Engineer: The target is bacterial 4-oxalocrotonate tautomerase.

Target sequence: MPSSLIEVRREYTPEQEVALIDAVHASLVAAFKIPEDDRFIRLASYAPHRMVNGLQPGAADSYTRVTIDCFAGRSIEAKRNLYRELADRLAVLGIERDQLSILLRESEPENWGSGGVPASDVDLGFEIRV

Starting minibinder: GPSEAEVREVTRDAKAALAEARRTGKASALTRFLDNHAGEPELLERVFEHLTDQQLAPTRRVLEAMGWREALRALLRVQARKRAQ

In silico complex, binder last:
């Protein structure tokens, strides 16, 4: 159930923004084996002065941050695959590998609220507690 | 399709997550297990074939709550086959 935020400082058309979203989704499907309909992705566009990459004055317009929240438990190999998939697919869209910053944030289901309850609070139907 | 070795390994993981859920009454381990395989309905279907009805019931509840439709369909196919036998 990953949740992703794409942050950009280049002005993209709506069609290009959809392509960025599709690339992040395809990367998650390929690397994390999520269902095709497990799609929770937002895109935020900044004026260039509001998004700075920290290492160079006048950061490249292509500088991009992808932050992904997910449940804990995926292997380092799956994470390596995710980073490679993102870099490869976003490069096709004009985001150089050295301009892509990825942060993966893992958490337990109890920290994920849906419908006003933690994801850990599913009624499992255990009737034999007596 | 998934290998017999992979099915055996993932079945062990499923049973461990279910044992944790029964011990604690919490869905966390089961939810993480299912999230990790939700995009692999063919693998899950074979794994579910190795589970008892008492194991399938809580698994179904998590799949319904989380909205993993293809994994849920795989579980429902297994339940239907078991009832037909």
């Amino acid at each position: 159930m990953p949740s992703s935020l794409i942050e950009v400082r280049r002005e993209y058309t709506p069609e290009q923004e959809v392509a960025l979203i599709d690339a992040v989704h395809a990367s998650l499907v390929a690397a994390f084996k999520i269902p095709e309909d497990d799609r929770f992705i937002r895109l935020a566009s900044y004026a260039p002065h509001r998004m700075v990459n920290g290492l160079q004055p006048g950061a490249a317009d292509s500088y991009t941050r992808v932050t992904i929240d997910c449940f804990a438990g995926r292997s380092i190999e799956a994470k390596r695959n995710l980073y490679r998939e993102l870099a490869d697919r976003l490069a096709v869209l004009g985001i150089e590998r050295d301009q892509l910053s990825i942060l993966l944030r893992e958490s337990e289901p109890e920290n994920w609220g849906s419908g006003g309850v933690p994801a850990s609070d599913v009624d499992l139907g255990f009737e034999i507690r007596v | 399709g998934p290998s017999e070795a992979e099915v055996r390994e993932v079945t062990r993981d499923a049973k461990a997550a279910l044992a944790e859920a029964r011990r604690t009454g919490k869905a966390s381990a089961l939810t993480r297990f299912l999230d990790n395989h939700a995009g692999e309905p063919e693998l899950l279907e074979r794994v579910f074939e190795h589970l008892t009805d008492q194991q399938l019931a809580p698994t179904r509840r998590v799949l319904e709550a989380m909205g993993w439709r293809e994994a849920l369909r795989a579980l429902l196919r297994v339940q239907a086959r078991k009832r037909a036998q």

All structures and binding outcomes here are inferred by computation rather than measured.

The first step changes Gly25 to Tyr in a binder loop. What happens?

Analyst: It is computed to be neutral. Glycine only grazes the target's Leu124 and Arg129, while tyrosine rests against the target's Phe126. The added aromatic contact brings no clear benefit, so the starting design remains the running best.

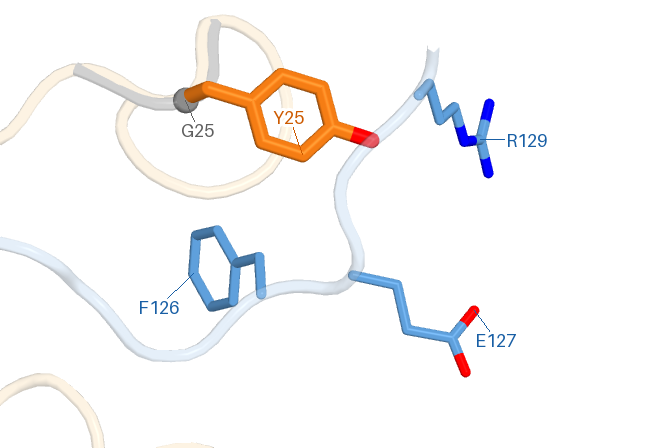
Gly25 to Tyr, with the old residue in gray, the new one in orange, and the target's Phe126, Glu127 and Arg129 in blue. The close-ups each come from a single predicted structure, whose polar contacts are dashed; some don't hold up in repeat predictions, and the text doesn't count them.

Engineer: What about Glu40 to Lys, in another binder loop?

Analyst: The prediction comes out level. Either side chain lies against the target's Lys33, so charge seems to matter little at this contact. Glu40 stays.

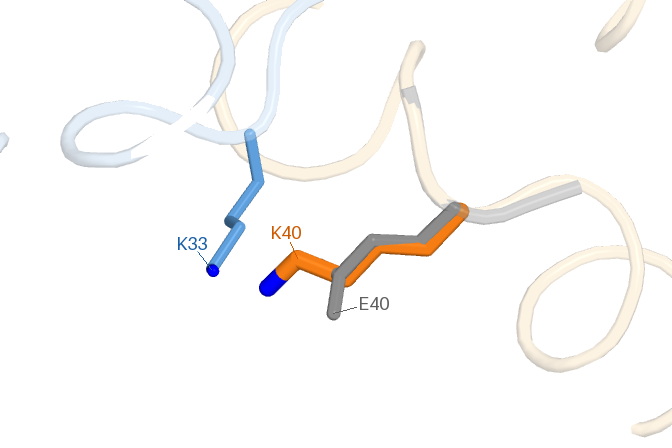
Glu40 to Lys beside the target's Lys33.

Engineer: And Arg32 to Gln, in the binder's second helix?

Analyst: This too is computed to be neutral, and it is not kept. Arginine touches the target's Ala72 and Pro109 and forms a salt bridge with its Glu108. Glutamine retains only the proline contact. A new bridge between binder Lys26 and target Asp121 may offset the loss.

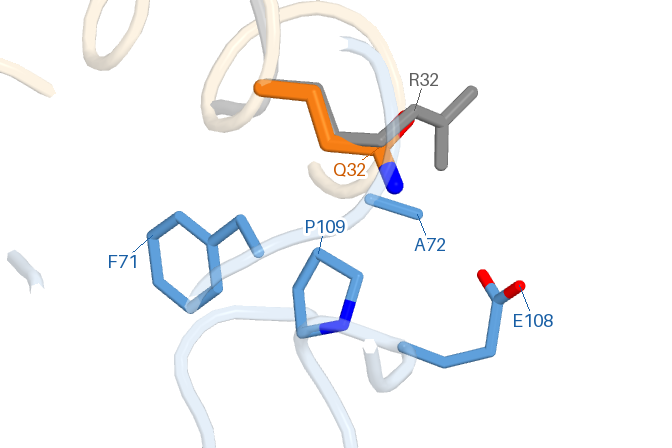
Arg32 to Gln near the target's Ala72, Glu108 and Pro109.

Engineer: In the same helix, how does Ala27 to Glu fare?

Analyst: It comes out behind in the prediction, so alanine stays. Both residues sit against the target's Ser120, Val122 and Leu124, but glutamate loses the backbone hydrogen bond to Ser120. The binder's Arg61 also loses its salt bridge to target Asp123. A longer, charged side chain probably fits poorly on this partly hydrophobic surface.

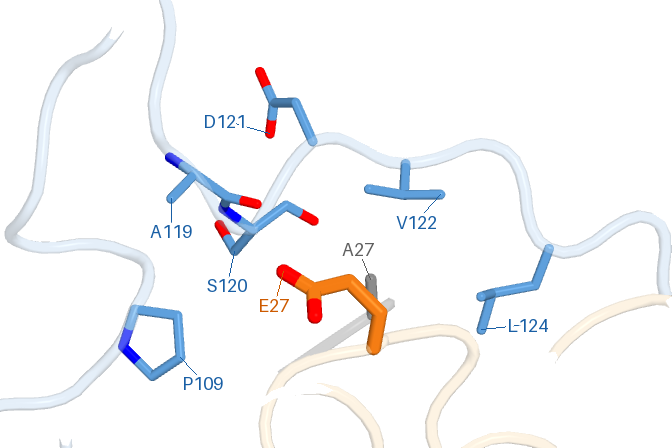
Ala27 to Glu among the target's Ser120, Val122 and Leu124.

Engineer: What does Arg69 to Glu do in the binder's fifth helix?

Analyst: Predicted binding is about unchanged. Arginine's salt bridge to the target's Asp37 disappears, and glutamate finds no lasting partner. That bridge appears dispensable, though the running best keeps Arg69.

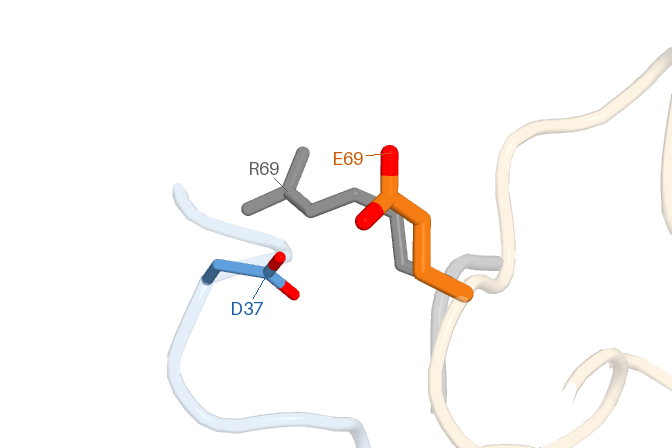
Arg69 to Glu with the target's Asp37.

Engineer: And Arg22 to Val, in the binder's first helix?

Analyst: The two come out even in the prediction. Both lean on the target's Phe126, suggesting that a nonpolar surface serves here without the charge. Binder Ser28 gains a hydrogen bond to target Glu110, but the change is not carried forward.

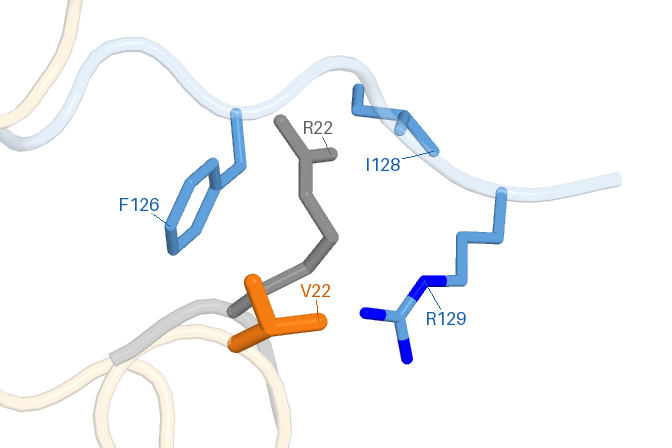
Arg22 to Val near the target's Phe126, Ile128 and Arg129.

Engineer: Back in the binder's second helix, what about Asn36 to Gln?

Analyst: That is computed to be favorable. Asparagine only brushes the target's Phe32 and Arg74. Glutamine settles against Arg74 and hydrogen-bonds to the backbone of target Gly73. Its extra methylene probably gives the amide the reach it needs. Gln36 joins the running best.

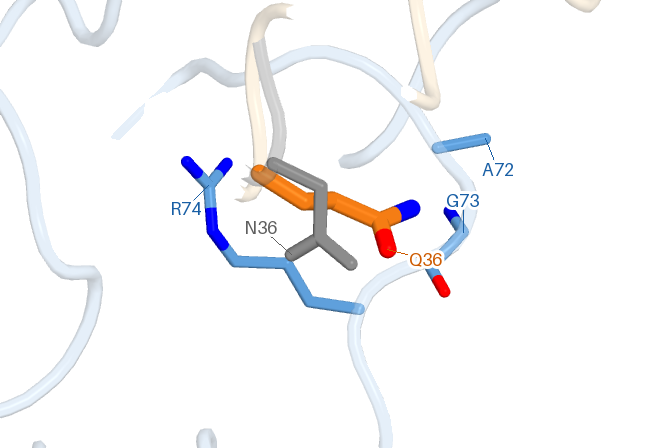
Asn36 to Gln beside the target's Ala72, Gly73 and Arg74.

Engineer: One position along, what comes of His37 to Trp?

Analyst: The change is computed to be unfavorable and is dropped. Histidine skims the target's Lys33, whereas tryptophan makes no consistent contact. The binder's Gln36 also loses its hold on target Gly73 and Arg74, so the larger ring may disturb how its neighbor is placed.

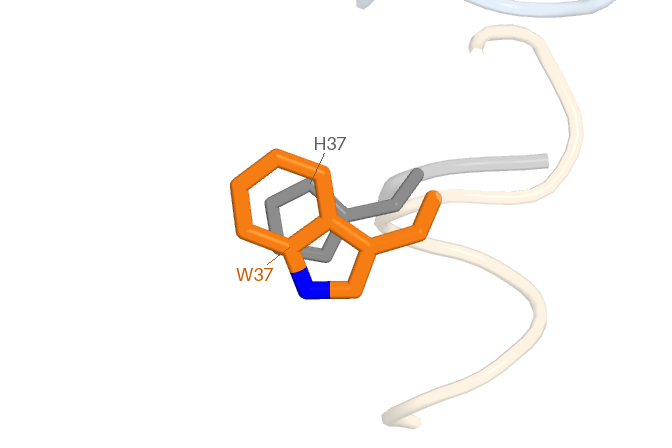
His37 to Trp, with no target residue close enough to be drawn.

Engineer: What if the binder takes Ala27 to Phe?

Analyst: It comes out far behind in the prediction. Alanine nestles against the target's Ser120, Val122 and Leu124, while phenylalanine only grazes the first two. Binder Arg22 leaves target Phe126, and binder Arg61 loses its hydrogen bond and salt bridge to target Asp123. The ring likely pushes this stretch of the target away. Alanine stays.

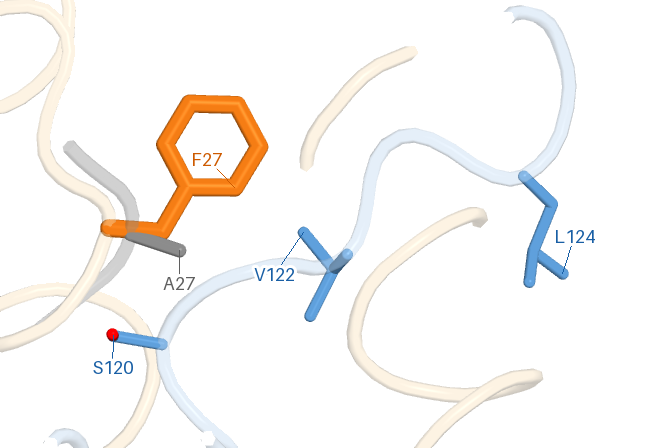
Ala27 to Phe with the target's Ser120, Val122 and Leu124.

Engineer: And Ala27 to Val?

Analyst: Valine is computed to be unfavorable, though less so than phenylalanine, and is set aside. It keeps the contacts with target Ser120, Val122 and Leu124. Binder Ala65 loses target Val122, while binder Trp68 gains target Phe71. These shifts do not clearly explain the result, but even a small branched side chain may crowd the site.

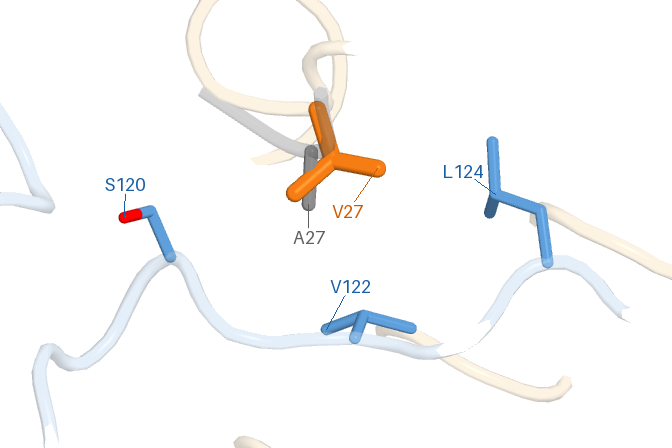
Ala27 to Val with the target's Ser120, Val122 and Leu124.

Engineer: How about Pro58 to Ala, in the binder's fourth helix?

Analyst: This step is computed to be neutral, so proline remains. Either residue meets the target's Leu124 and Phe126. Binder Gln54 picks up a contact with Phe126 and binder Ser28 hydrogen-bonds to target Glu110, while binder Arg61 slips off target Gly125.

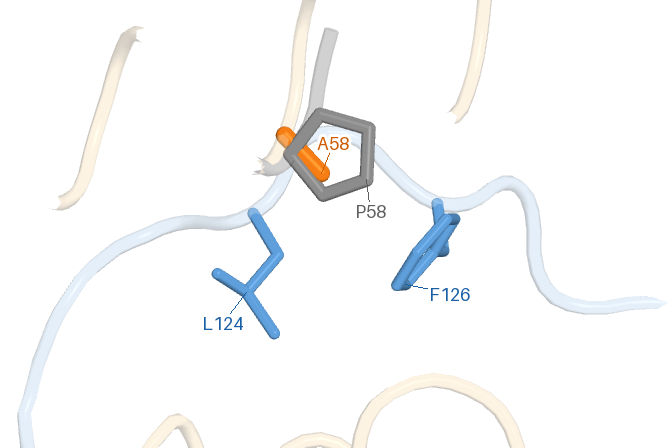
Pro58 to Ala beside the target's Leu124 and Phe126.

Engineer: What happens with Arg32 to Lys in the binder's second helix?

Analyst: Lysine comes out ahead in the prediction and joins Gln36 in the running best. It keeps the salt bridge to target Glu108 and the contact with target Pro109, but sheds arginine's packing against target Ala72 and Glu108. No new contact explains the gain. Since glutamine is neutral here, a slimmer side chain that is still positive may be what helps.

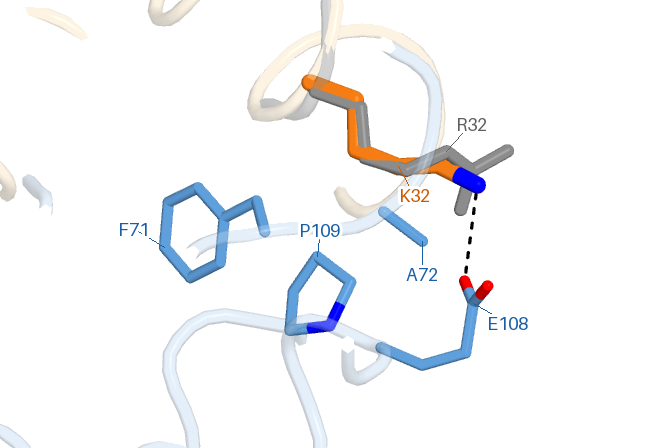
Arg32 to Lys near the target's Ala72, Glu108 and Pro109.

Engineer: With Lys32 in the binder, how does Ala27 to Phe do?

Analyst: Again it is computed to be strongly unfavorable, and it is discarded. Alanine here touches the target's Ser120 and Leu124 and makes the backbone hydrogen bond to Ser120. Phenylalanine keeps only Leu124. Binder Arg22 and Pro58 both lose target Phe126, and Pro58 also loses Leu124, which again suggests too much bulk.

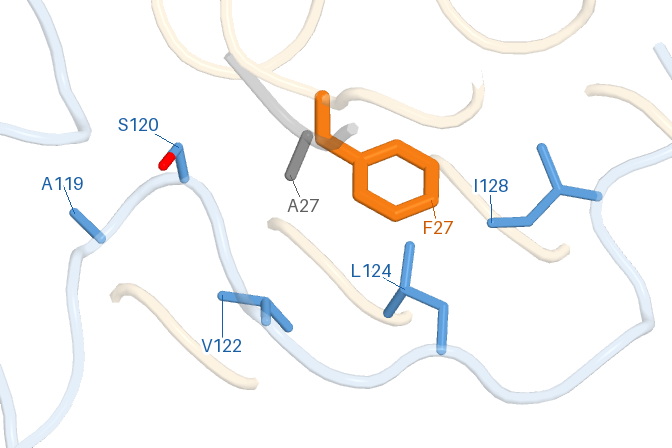
Ala27 to Phe among the target's Ala119, Ser120, Val122 and Leu124.

Engineer: And Pro58 to Ala on this running best?

Analyst: The prediction is level once more, and Pro58 stays. Alanine preserves the contacts with target Leu124 and Phe126, and binder Gln54 again reaches Phe126. The proline ring seems unnecessary for this packing.

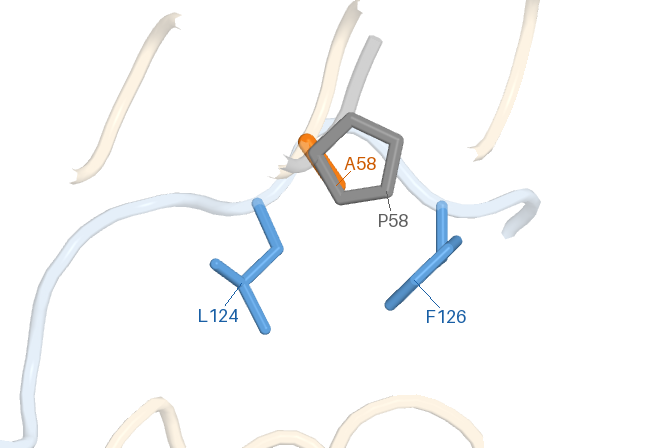
Pro58 to Ala with the target's Leu124 and Phe126.

Engineer: What about Thr31 to Leu, in the binder's second helix?

Analyst: In the prediction it comes out ahead, and Leu31 enters the running best. Threonine touches the target's Phe71 and Pro109, while leucine lies against Pro109 and target Ala119. A larger hydrophobic side chain plausibly suits this nonpolar patch better than a hydroxyl-bearing one. Binder Met66 gives up its own contact with Ala119, and binder Lys26 gains a salt bridge to target Asp121, though that bridge also appears in neutral steps.

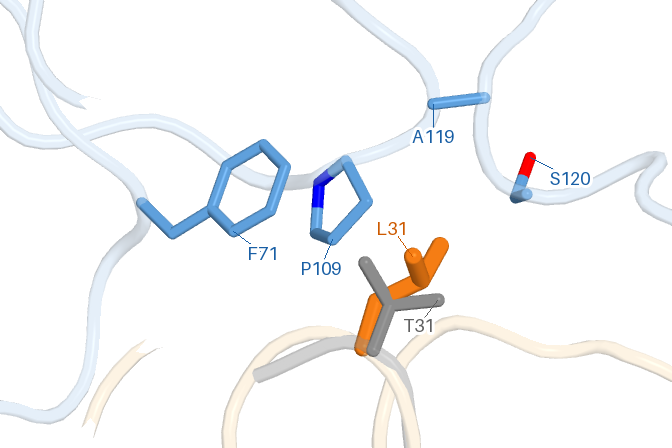
Thr31 to Leu near the target's Phe71, Pro109 and Ala119.

Engineer: And Gly39 to Phe, in the binder loop after that helix?

Analyst: It is computed to be unfavorable by a large margin, so glycine stays. Both make a backbone hydrogen bond to the target's Lys33, and phenylalanine adds packing against target Val29, Lys33, Ile34, Pro35 and Glu36. The contacts alone do not explain the setback. The loop may need a backbone shape that glycine adopts easily, or the ring may crowd the target.

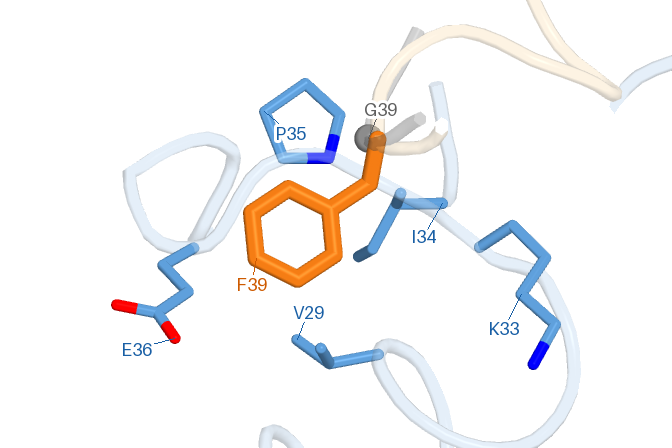
Gly39 to Phe among the target's Val29, Lys33, Ile34, Pro35 and Glu36.

Engineer: Which design is best overall?

Analyst: The one combining Asn36 to Gln, Arg32 to Lys and Thr31 to Leu. It comes out far ahead of the start in the prediction, with a confidently modelled interface.

Final sequence: GPSEAEVREVTRDAKAALAEARRTGKASALLKFLDQHAGEPELLERVFEHLTDQQLAPTRRVLEAMGWREALRALLRVQARKRAQ

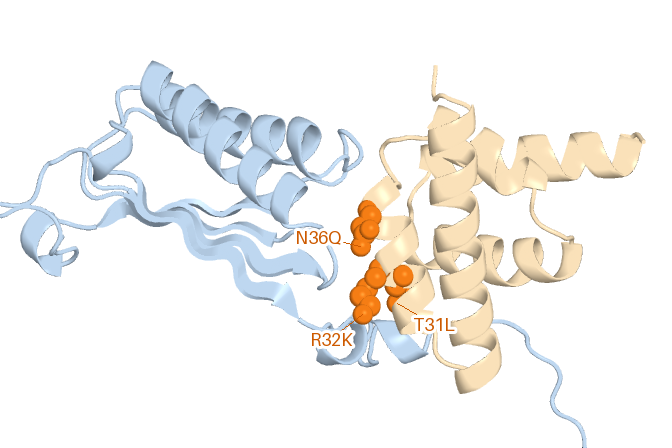
The final complex, with the target in pale blue, the binder in pale orange, and the changed side chains Leu31, Lys32 and Gln36 as orange spheres.

Engineer: What does this target want from a binder?

Analyst: The predictions favor a closely fitted second helix. That means hydrophobic leucine at binder position 31 against target Pro109 and Ala119, lysine at 32 pairing with target Glu108, and glutamine at 36 reaching the backbone of target Gly73. Binder Asp35 and Arg61 form modelled salt bridges to target Arg74 and Asp123 respectively, though no step tests them directly.

They also favor small residues where the backbones meet: alanine at binder position 27 by target Ser120, and glycine at 39 by target Lys33. Binder positions 22, 25, 40, 58 and 69 tolerate the changes tried, without gain. The things to avoid are larger side chains at 27, tryptophan at 37 and phenylalanine at 39, where predicted binding falls sharply even as contacts are added.